# Weighing antibody substitutions against gacX

Polar groups on a protein surface already have a good partner in water, and a binder that covers them has to make up for the water it displaces. That was the problem posed by this site on gacX, a Rho GTPase-activating protein from Dictyostelium discoideum, where charged, polar and oily groups lay side by side across loops and helices.

The target sequence was: STVEEVNIPLFLHNGFKYIIQHGLGIEGIFRIAGTKDKVKQLQMQLDKGENIDYDASKVDPVDLADLMKIYFRELPDCLLQSDQYDHFISLLTLDRLGQIQKLRELVSSLRPENREMLKQLIWFLGRIAVNSTTNKMSEENLGLVWGPNLLWKGGKAVSTTDMMELMAGAGKIKLIVTLLIEEQEHVF

The binder was an antibody Fv, a pair of heavy-chain and light-chain variable domains, and it started as: VH: QVQLVQSGAEVKKPGASVKVSCKASGYTFTSYYMHWVRQAPGQGLEWMGFIDPSSSYDWYNEKFKGKATMTSDTSASTAYMELSSLRSDDTAVYYCARGYDDYDAWFDYWGQGTTVTVSS VL: DIVMTQSPSTLSASVGDRVTITCKADESINSYLAWYQQKPGKAPKLLISDASKLQSGVPSRFSGSGSGTEFTLTISSLQPDDFATYFCQQYNDYPWTFGQGTKLEIK

This is the structural model for those sequences.
């Protein structure tokens, strides 16, 4: 077998590579919305089980970025596991060193498939943040955008209309995702 | 009761700048984007860009990059738009408008408008 | 930029008439379209989102339809309060763009 191991959905693996190749310089990537009609078309292709050749189709990296967020938002349970919500939020009461250590513990306790997906996603977001002088997507901006896609309290993801009801925790979740990106070398 | 109250009318000479304010009340200011829309005399509406008060992330219609600067002060629940190097064709009514995010990007509440007149 | 074209530019009608205003996009915008009413000296007022979703407090005589590239706003029985300028707006892709407006006047 190959030494390359893909432990996440193929569309994400190939999508990360595509955005690293074509999207690191795009201002507002992940922050600005893609073309909604095109994003829906891509989602329909994935739902049918179709393999998307991003290069052949000349997919806009911004559209693919939206597709990725939709994928995480539509998981049966959030990636960080909704039953861990209070544990994640409570780490914010600690000083920085304690936050890093608690985050490491929480991440190590995730289901292995979730932990591996999180590790690859956070590595990828770090690549975007390194280019923040061009793309305006700092660790904090990425934390704001990705927070609601990665962690919520109880149950399935809610509709975009219902996301307003979850805003009370949004600032805290932003900080957790920011910390994941900033301190990934100590967390994973 | 959501309310957006804008600063008063301005008369400016070409080359000057102007800063329009939009004070929000009746909702959590940081939970919604603030958009700016202009309407030249007898003309239609043009979207100029937005500011996200929760992160200070600003995004512009390409037509207005370098012309407009959008900011916010979360402690005052107020958004601002500054126009630089004013020209006579910048004469318009400028509206702030609340939108939830860039997916649900209809504007459910609008300020009363600020008339900016640029005359030689 | 997605160009939104409204027709007619001006429409004369009488109280009680059924009126229809059309908005065309130069590319598919699915159903990501809103309608606004604007009276002289006032800010626009949102009437309809998502092509057909009537906003709270908007009279039921207003309705919207369409998808893709062609959309209509219908007022089933025109009232005196309805004489205004109407704008469509797409939010499928940046920049958000408005139609040029349709002025609805008393005949």
């Amino acid at each position: 077998s190959t030494v390359e191991e893909v432990n996440i959905p193929l569309f994400l693996h190939n999508g990360f590579k595509y955005i690293i190749q074509h999207g690191l310089g795009i201002e507002g990537i992940f922050r600005i919305a893609g073309t909604k009609d095109k994003v829906k078309q891509l989602q329909m292709q994935l739902d049918k089980g179709e393999n998307i050749d991003y290069d052949a189709s000349k997919v806009d990296p911004v559209d693919l970025a939206d597709l990725m967020k939709i994928y995480f938002r539509e998981l049966p349970d959030c990636l960080l596991q909704s039953d861990q919500y209070d544990h994640f939020i409570s780490l914010l009461t600690l000083d920085r060193l304690g936050q890093i250590q608690k985050l490491r513990e929480l991440v190590s306790s995730l289901r292995p498939e979730n932990r591996e997906m999180l590790k690859q996603l956070i590595w990828f977001l770090g690549r975007i943040a390194v280019n923040s002088t061009t793309n305006k997507m700092s660790e904090e901006n990425l934390g704001l955008v990705w927070g609601p896609n990665l962690l919520w309290k109880g149950g399935k993801a809610v509709s975009t209309t219902d996301m307003m009801e979850l805003m009370a925790g949004a600032g805290k979740i932003k900080l957790i995702v920011t910390l994941l990106i900033e301190e990934q070398e100590h967390v994973f | 009761q959501v309310q957006l109250v804008q600063s008063g009318a301005e008369v400016k000479k070409p080359g000057a700048s102007v800063k329009v304010s939009c004070k929000a009340s009746g909702y959590t200011f940081t939970s919604y984007y603030m958009h700016w829309v202009r309407q030249a005399p007898g003309q239609g509406l043009e979207w100029m860009g937005f500011i996200d008060p929760s992160s200070s992330y600003d995004w512009y219609n390409e037509k207005f990059k370098g012309k407009a600067t959008m900011t916010s002060d979360t402690s005052a629940s107020t958004a601002y738009m500054e126009l630089s190097s004013l020209r006579s064709d910048d004469t318009a009514v400028y509206y702030c408008a609340r939108g939830y995010d860039d997916y649900d990007a209809w504007f459910d509440y609008w300020g009363q408008g600020t008339t900016v007149t640029v005359s030689s | 930029d997605i160009v939104m074209t409204q027709s007619p530019s001006t429409l004369s009608a009488s109280v009680g008439d059924r009126v229809t205003i059309t908005c065309k996009a130069d590319e598919s915008i699915n159903s990501y379209l809103a309608w606004y009413q604007q009276k002289p000296g006032k800010a626009p007022k949102l009437l309809i989102s998502d092509a057909s979703k009537l906003q709270s407090g908007v009279p039921s005589r207003f309705s919207g339809s369409g998808s893709g590239t062609e959309f209509t706003l219908t007022i089933s029985s025109l009232q005196p309060d309805d004489f205004a300028t109407y704008f469509c707006q797409q939010y499928n892709d940046y920049p958000w763009t408005f139609g040029q407006g349709t002025k609805l006047e008393i005949k």

Binding was never measured, and every structure and outcome here was computed. Each variant was made from the best design so far, the incumbent, and compared with it. Residues are numbered sequentially along each chain rather than by an antibody scheme.

## Heavy-chain tyrosine 57 to leucine and light-chain asparagine 30 to isoleucine

The bottom line on this pair was poorer predicted binding. The substitutions put purely hydrocarbon side chains into the binding loops CDR-H2 and CDR-L1, removing groups able to form hydrogen bonds. Neither the starting design nor the variant could be placed reliably on gacX, so no particular contact could be blamed. The start remained the incumbent.

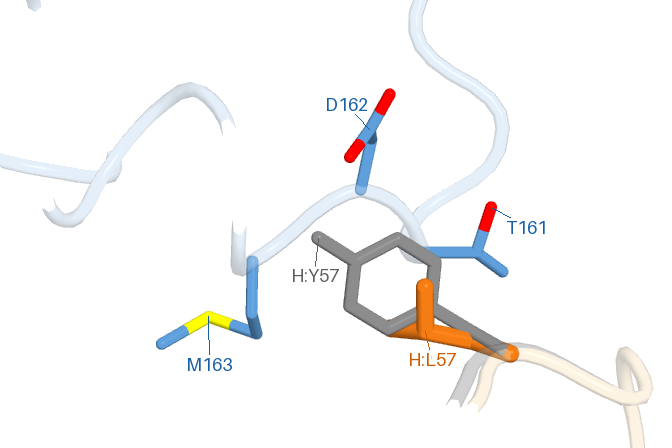
Heavy-chain tyrosine 57 to leucine, with the old binder laid onto the new pose, showing the old side chain in gray, the new one in orange and target Thr161, Asp162 and Met163 in blue. These views use one predicted model apiece and draw its polar contacts as dashes; some don't hold up in repeat predictions, and the text doesn't count them.

## Heavy-chain tyrosine 32 to phenylalanine

This substitution was expected to leave affinity for the target about where it was. It kept an aromatic ring in CDR-H1 and removed only its hydroxyl. The binder's position was uncertain both before and after, leaving the hydroxyl's role unknown, and the change was not kept.

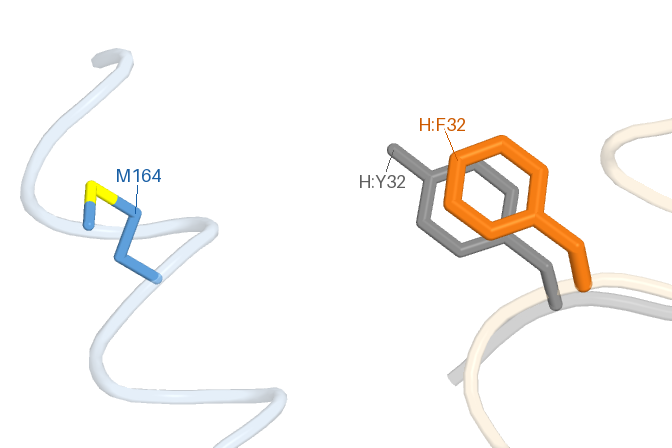
Heavy-chain tyrosine 32 to phenylalanine, shown with target Met164.

## Heavy-chain tyrosine 57 to aspartate

The prediction flagged this variant for a possible loss of affinity. A large aromatic side chain gave way to a short, charged one, again without a dependable model of the complex. Since the leucine-containing variant had also fared worse, the ring may have been useful, though no contacts could confirm that. Heavy-chain Tyr57 stayed.

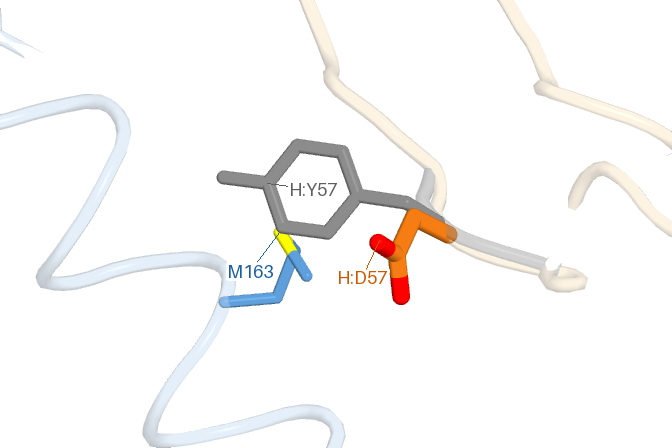
Heavy-chain tyrosine 57 to aspartate, with the old binder laid onto the new pose and target Met163 drawn.

## Light-chain asparagine 30 to aspartate and aspartate 93 to serine

Carrying these substitutions, the antibody was predicted to be a far stronger binder than the incumbent. It now settled into a well-defined position. Light-chain Asp30 formed a salt bridge, a close pairing of opposite charges, with Lys40 on a target helix. Light-chain Ser93, in CDR-L3, rested against Thr35 in a target loop.

In effect, a negative charge had moved from one binder loop to another. The gain may have come from giving the lysine a partner, from putting a small neutral residue beside the threonine, or from both. The pair was carried forward in the new incumbent.

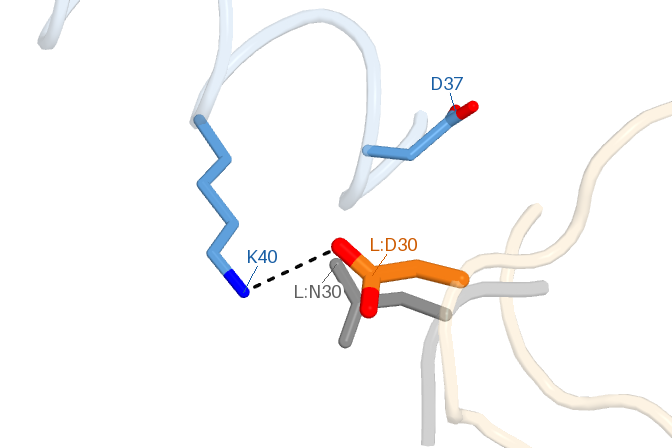
Light-chain asparagine 30 to aspartate, shown with target Asp37 and Lys40.

## Light-chain serine 93 to aspartate and tyrosine 94 to threonine

Relative to the incumbent, this pair was predicted to be highly detrimental to binding. Light-chain Ser93 had lain against target Thr35, and light-chain Tyr94 against target Ala33. With both replaced, the complex no longer had a trustworthy arrangement. Aspartate is costly to strip of water without a compensating partner, and threonine offers much less surface than tyrosine, so either could have been responsible. Both were dropped.

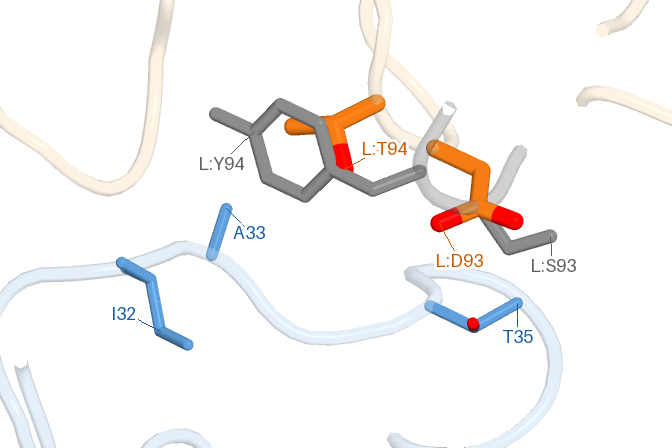
Light-chain serine 93 to aspartate and tyrosine 94 to threonine, shown with target Ile32, Ala33 and Thr35.

## Heavy-chain serine 55 to glutamate

For this variant, computed affinity fell relative to the incumbent. Heavy-chain Ser55, in CDR-H2, had only grazed target Arg31 and Leu144. Glutamate formed a salt bridge with that arginine and pressed against target Asn141 and Leu144. Elsewhere, heavy-chain Phe50 and Asp52 gained packing against target Ile32 and Arg31, respectively, and heavy-chain Tyr103 gained a hydrogen bond to target Lys69.

These contacts looked favorable and did not explain the loss. Perhaps confining a long, flexible, charged side chain cost more than it returned. The incumbent stood.

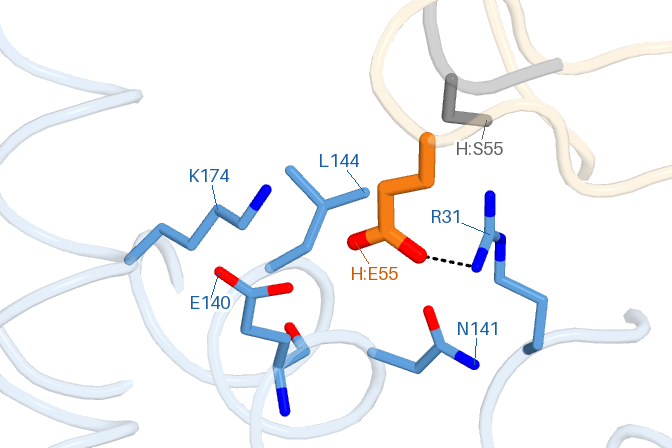
Heavy-chain serine 55 to glutamate, shown with target Arg31, Glu140, Asn141, Leu144 and Lys174.

## Light-chain aspartate 30 to arginine and serine 93 to aspartate

The verdict on these substitutions was much poorer predicted binding. They replaced the residues that had paired with target Lys40 and rested on target Thr35, and the binder's placement became uncertain. Arginine would plausibly repel the lysine that aspartate had attracted. Light-chain Asp93 was also suspect, having appeared in every poorly defined complex so far, but it was never tested alone. Neither substitution was retained.

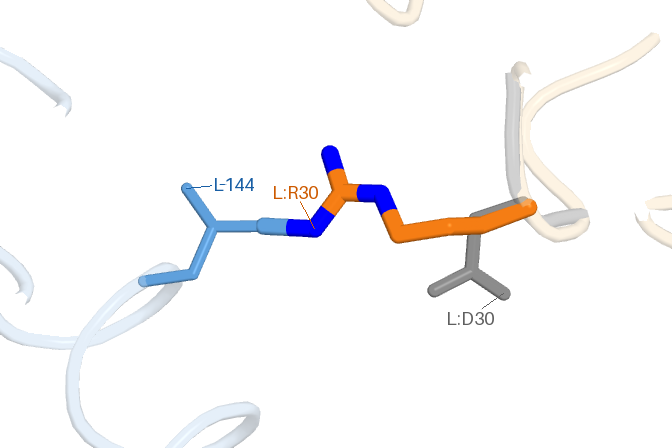
Light-chain aspartate 30 to arginine, with the old binder laid onto the new pose and target Leu144 drawn.

## Light-chain tyrosine 91 to aspartate

This change in CDR-L3 was expected to leave affinity essentially intact. Light-chain Tyr91 had hydrogen-bonded to target Lys36 through its own backbone, and aspartate kept that bond while adding a salt bridge to the same lysine.

Farther away, heavy-chain Tyr57 gained packing against target Gly28 and a hydrogen bond to its backbone, and heavy-chain Tyr103 gained a hydrogen bond to target Arg73. Heavy-chain Lys65, however, lost its salt bridge with target Glu27. The gains and losses may have roughly cancelled, and the incumbent kept its tyrosine.

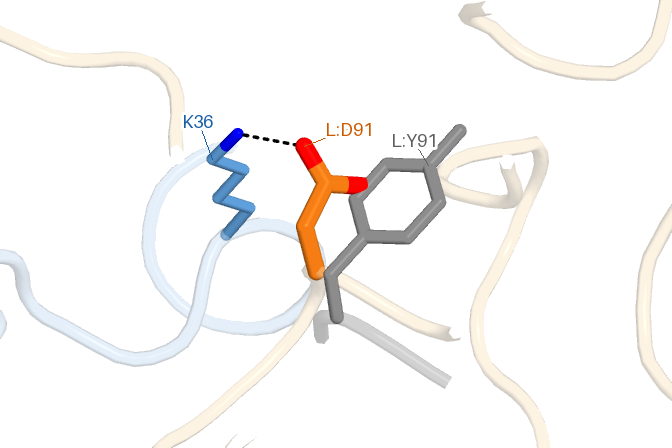
Light-chain tyrosine 91 to aspartate, shown with target Lys36.

## Heavy-chain serine 55 to tryptophan

The prediction flagged a possible large loss of affinity here. Serine had sat lightly beside target Arg31 and Leu144, whereas the tryptophan variant found no convincing fit on gacX. A reasonable inference was that the bulky indole ring needed more room than this position offered, which would also fit the poor result for glutamate. The variant was set aside.

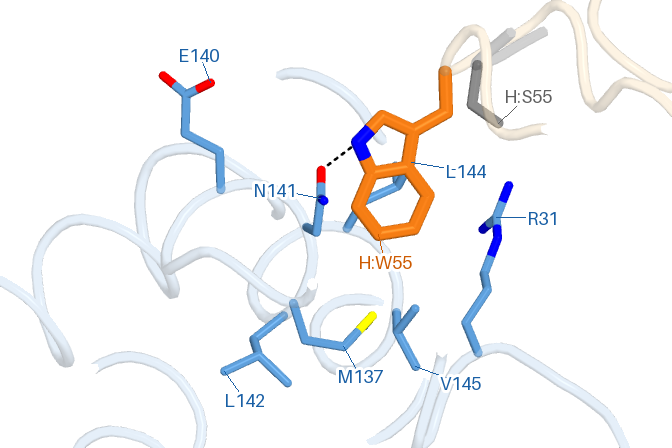
Heavy-chain serine 55 to tryptophan, shown with target residues including Arg31, Met137, Asn141 and Leu144.

## Heavy-chain serine 55 to aspartate

With aspartate here, the modelled antibody was probably a stronger binder than the incumbent. Serine's glancing contacts became a salt bridge with target Arg31 and firmer packing against target Leu144. Across the interface, light-chain Ser93 gained a hydrogen bond to target Thr35.

Glutamate had reached the same arginine and fared worse, so charge alone could not account for the gain. Aspartate is shorter by one methylene group, and it may have delivered the charge with less crowding or less loss of flexibility. This variant became the incumbent.

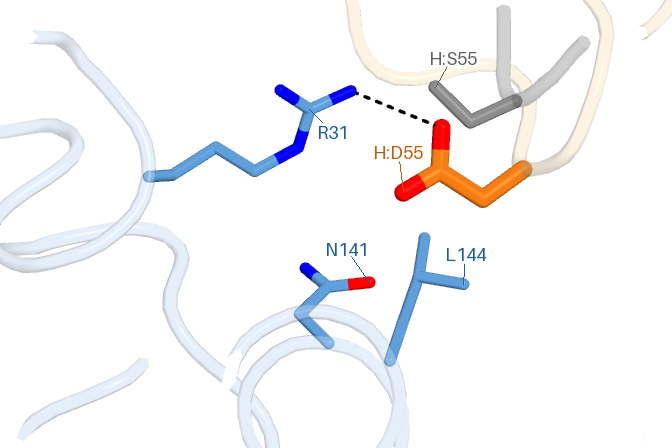
Heavy-chain serine 55 to aspartate, shown with target Arg31, Asn141 and Leu144.

## Heavy-chain phenylalanine 50 to tryptophan and tryptophan 59 to tyrosine, with light-chain serine 28 to asparagine

Together, these substitutions were predicted to be highly beneficial for binding relative to the incumbent. Heavy-chain Phe50 had made no consistent contact with gacX, and tryptophan only brushed target Arg31 and Ile32. Heavy-chain Tyr59 lay against target Glu27 and Ile32, as its predecessor had. Light-chain Ser28 had scarcely reached target Asp37, but the longer asparagine packed against it and formed a hydrogen bond.

Unchanged residues shifted their contacts too. Heavy-chain Tyr57 gained packing against target Lys136 and Met137, along with a hydrogen bond to that lysine's backbone. Heavy-chain Tyr103 lost its contact with target Ala33 and its hydrogen bond to target Asp66. The aromatic swaps may have reseated CDR-H2 while asparagine secured CDR-L1, but no single substitution could be credited. All three were carried forward.

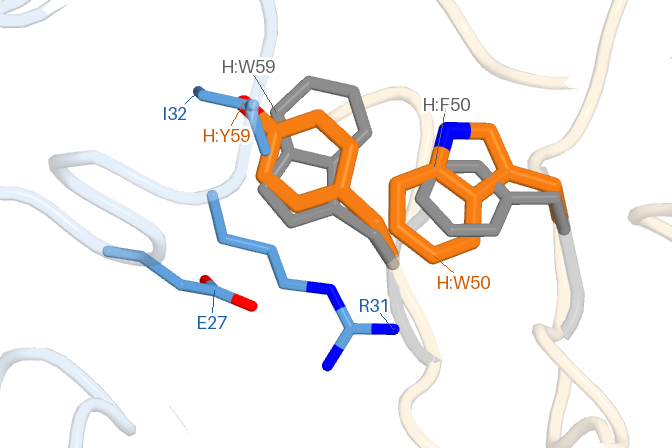
Heavy-chain tryptophan 59 to tyrosine and phenylalanine 50 to tryptophan, shown with target Glu27, Arg31 and Ile32.

## Heavy-chain tyrosine 57 to threonine

For the threonine variant, predicted affinity fell far below the incumbent's. Heavy-chain Tyr57 had spread across target Arg31, Lys136, Met137 and Asn141 while hydrogen-bonding to the lysine's backbone. Threonine kept only the arginine contact, presumably because it was too short to cover that surface or to place its hydroxyl as far out.

Nearby, heavy-chain Asp58 lost its backbone hydrogen bond and salt bridge to target Lys136, and heavy-chain Tyr59 came away from target Glu27. A new hydrogen bond from heavy-chain Tyr33 to target Arg31, and packing of heavy-chain Asp55 against target Leu144, apparently did not compensate. The substitution was rejected.

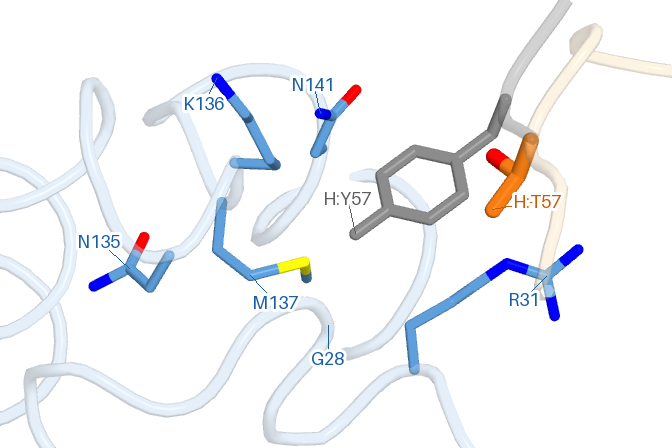
Heavy-chain tyrosine 57 to threonine, shown with target residues including Arg31, Lys136, Met137 and Asn141.

## Heavy-chain tyrosine 57 to methionine

The upshot of this substitution was poorer computed binding. Methionine still lay against target Arg31 and Lys136, but gave up target Met137, Asn141 and the hydrogen bond to the lysine's backbone. Light-chain Tyr94 also lost contact with target Ala33. The setback was smaller than with threonine, suggesting that a long nonpolar side chain could replace part of the ring's packing. The incumbent was unchanged.

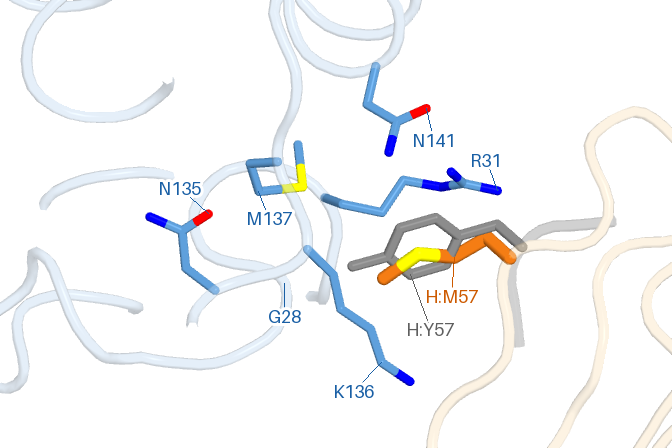
Heavy-chain tyrosine 57 to methionine, shown with target residues including Arg31, Lys136, Met137 and Asn141.

## Heavy-chain tyrosine 57 to glutamine and aspartate 102 to leucine

This pair was expected to lower affinity sharply. Besides removing the ring at heavy-chain position 57, it altered a well-connected part of CDR-H3. Heavy-chain Asp102 had nestled against target Ile32 and Ala33, hydrogen-bonded to the alanine's backbone and used its own backbone to bond with target Lys36. Leucine's side chain cannot form hydrogen bonds. The variant could not be positioned with confidence, the two effects could not be separated, and neither substitution was kept.

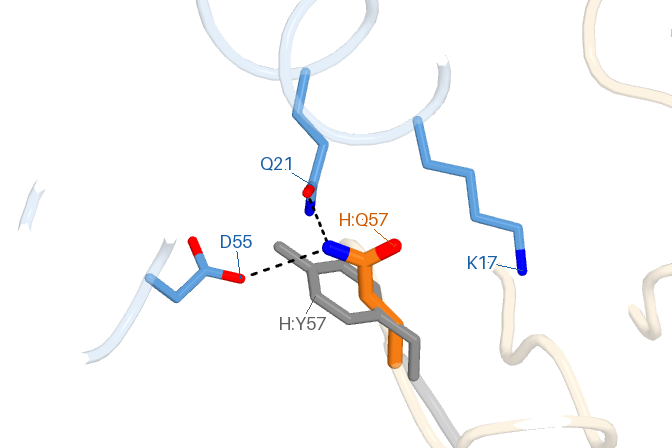
Heavy-chain tyrosine 57 to glutamine, with the old binder laid onto the new pose and target Lys17, Gln21 and Asp55 drawn.

## The best design and what the predictions favor

The best design carried heavy-chain Trp50, Asp55 and Tyr59 with light-chain Asn28, Asp30 and Ser93, and it was predicted to bind far better than the start, through a confidently modelled interface.

Its sequence was: VH: QVQLVQSGAEVKKPGASVKVSCKASGYTFTSYYMHWVRQAPGQGLEWMGWIDPSDSYDYYNEKFKGKATMTSDTSASTAYMELSSLRSDDTAVYYCARGYDDYDAWFDYWGQGTTVTVSS VL: DIVMTQSPSTLSASVGDRVTITCKADENIDSYLAWYQQKPGKAPKLLISDASKLQSGVPSRFSGSGSGTEFTLTISSLQPDDFATYFCQQYNSYPWTFGQGTKLEIK

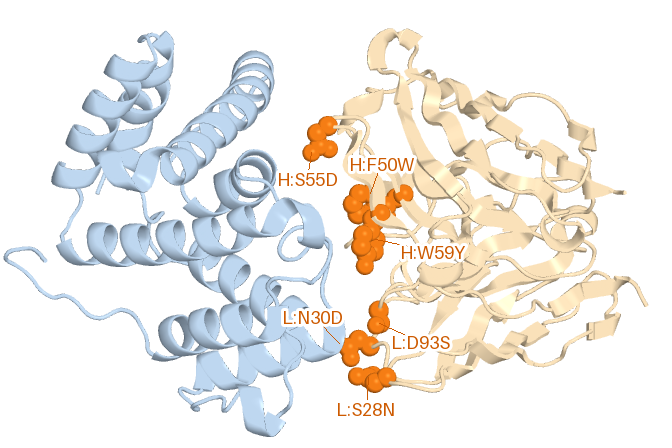
The whole final complex, with the target in pale blue, the binder in pale orange and the side chains that differ from the start as orange spheres.

The predictions favor short acidic side chains facing the target's positive charges: heavy-chain Asp52 and Asp55 at target Arg31, heavy-chain Asp58 at target Lys136, and light-chain Asp30 at target Lys40. Heavy-chain Lys65, in the framework, supplied the reverse pairing with target Glu27.

They also favor aromatic surface, most clearly at heavy-chain position 57, where tyrosine combined broad packing with a hydrogen bond and every variant that replaced it fared worse. Heavy-chain Tyr59, heavy-chain Asp102 and light-chain Tyr94 covered the target loop around Ile32 and Ala33. Heavy-chain Tyr103 and light-chain Tyr32 packed against target Lys36, which was also held by backbone hydrogen bonds. Beside it, compact neutral polar residues appeared to suit the site, with light-chain Ser93 at target Thr35 and light-chain Asn28 and Asn92 at target Asp37.

The predictions argue against long or bulky side chains at heavy-chain position 55 and against giving up heavy-chain Tyr57. Less certainly, because these came only in combinations, they disfavor light-chain Arg30, Asp93 and Thr94, and heavy-chain Leu102. An added salt bridge was not enough by itself: the modelled site seemed to reward a charge only when the side chain carrying it also fitted.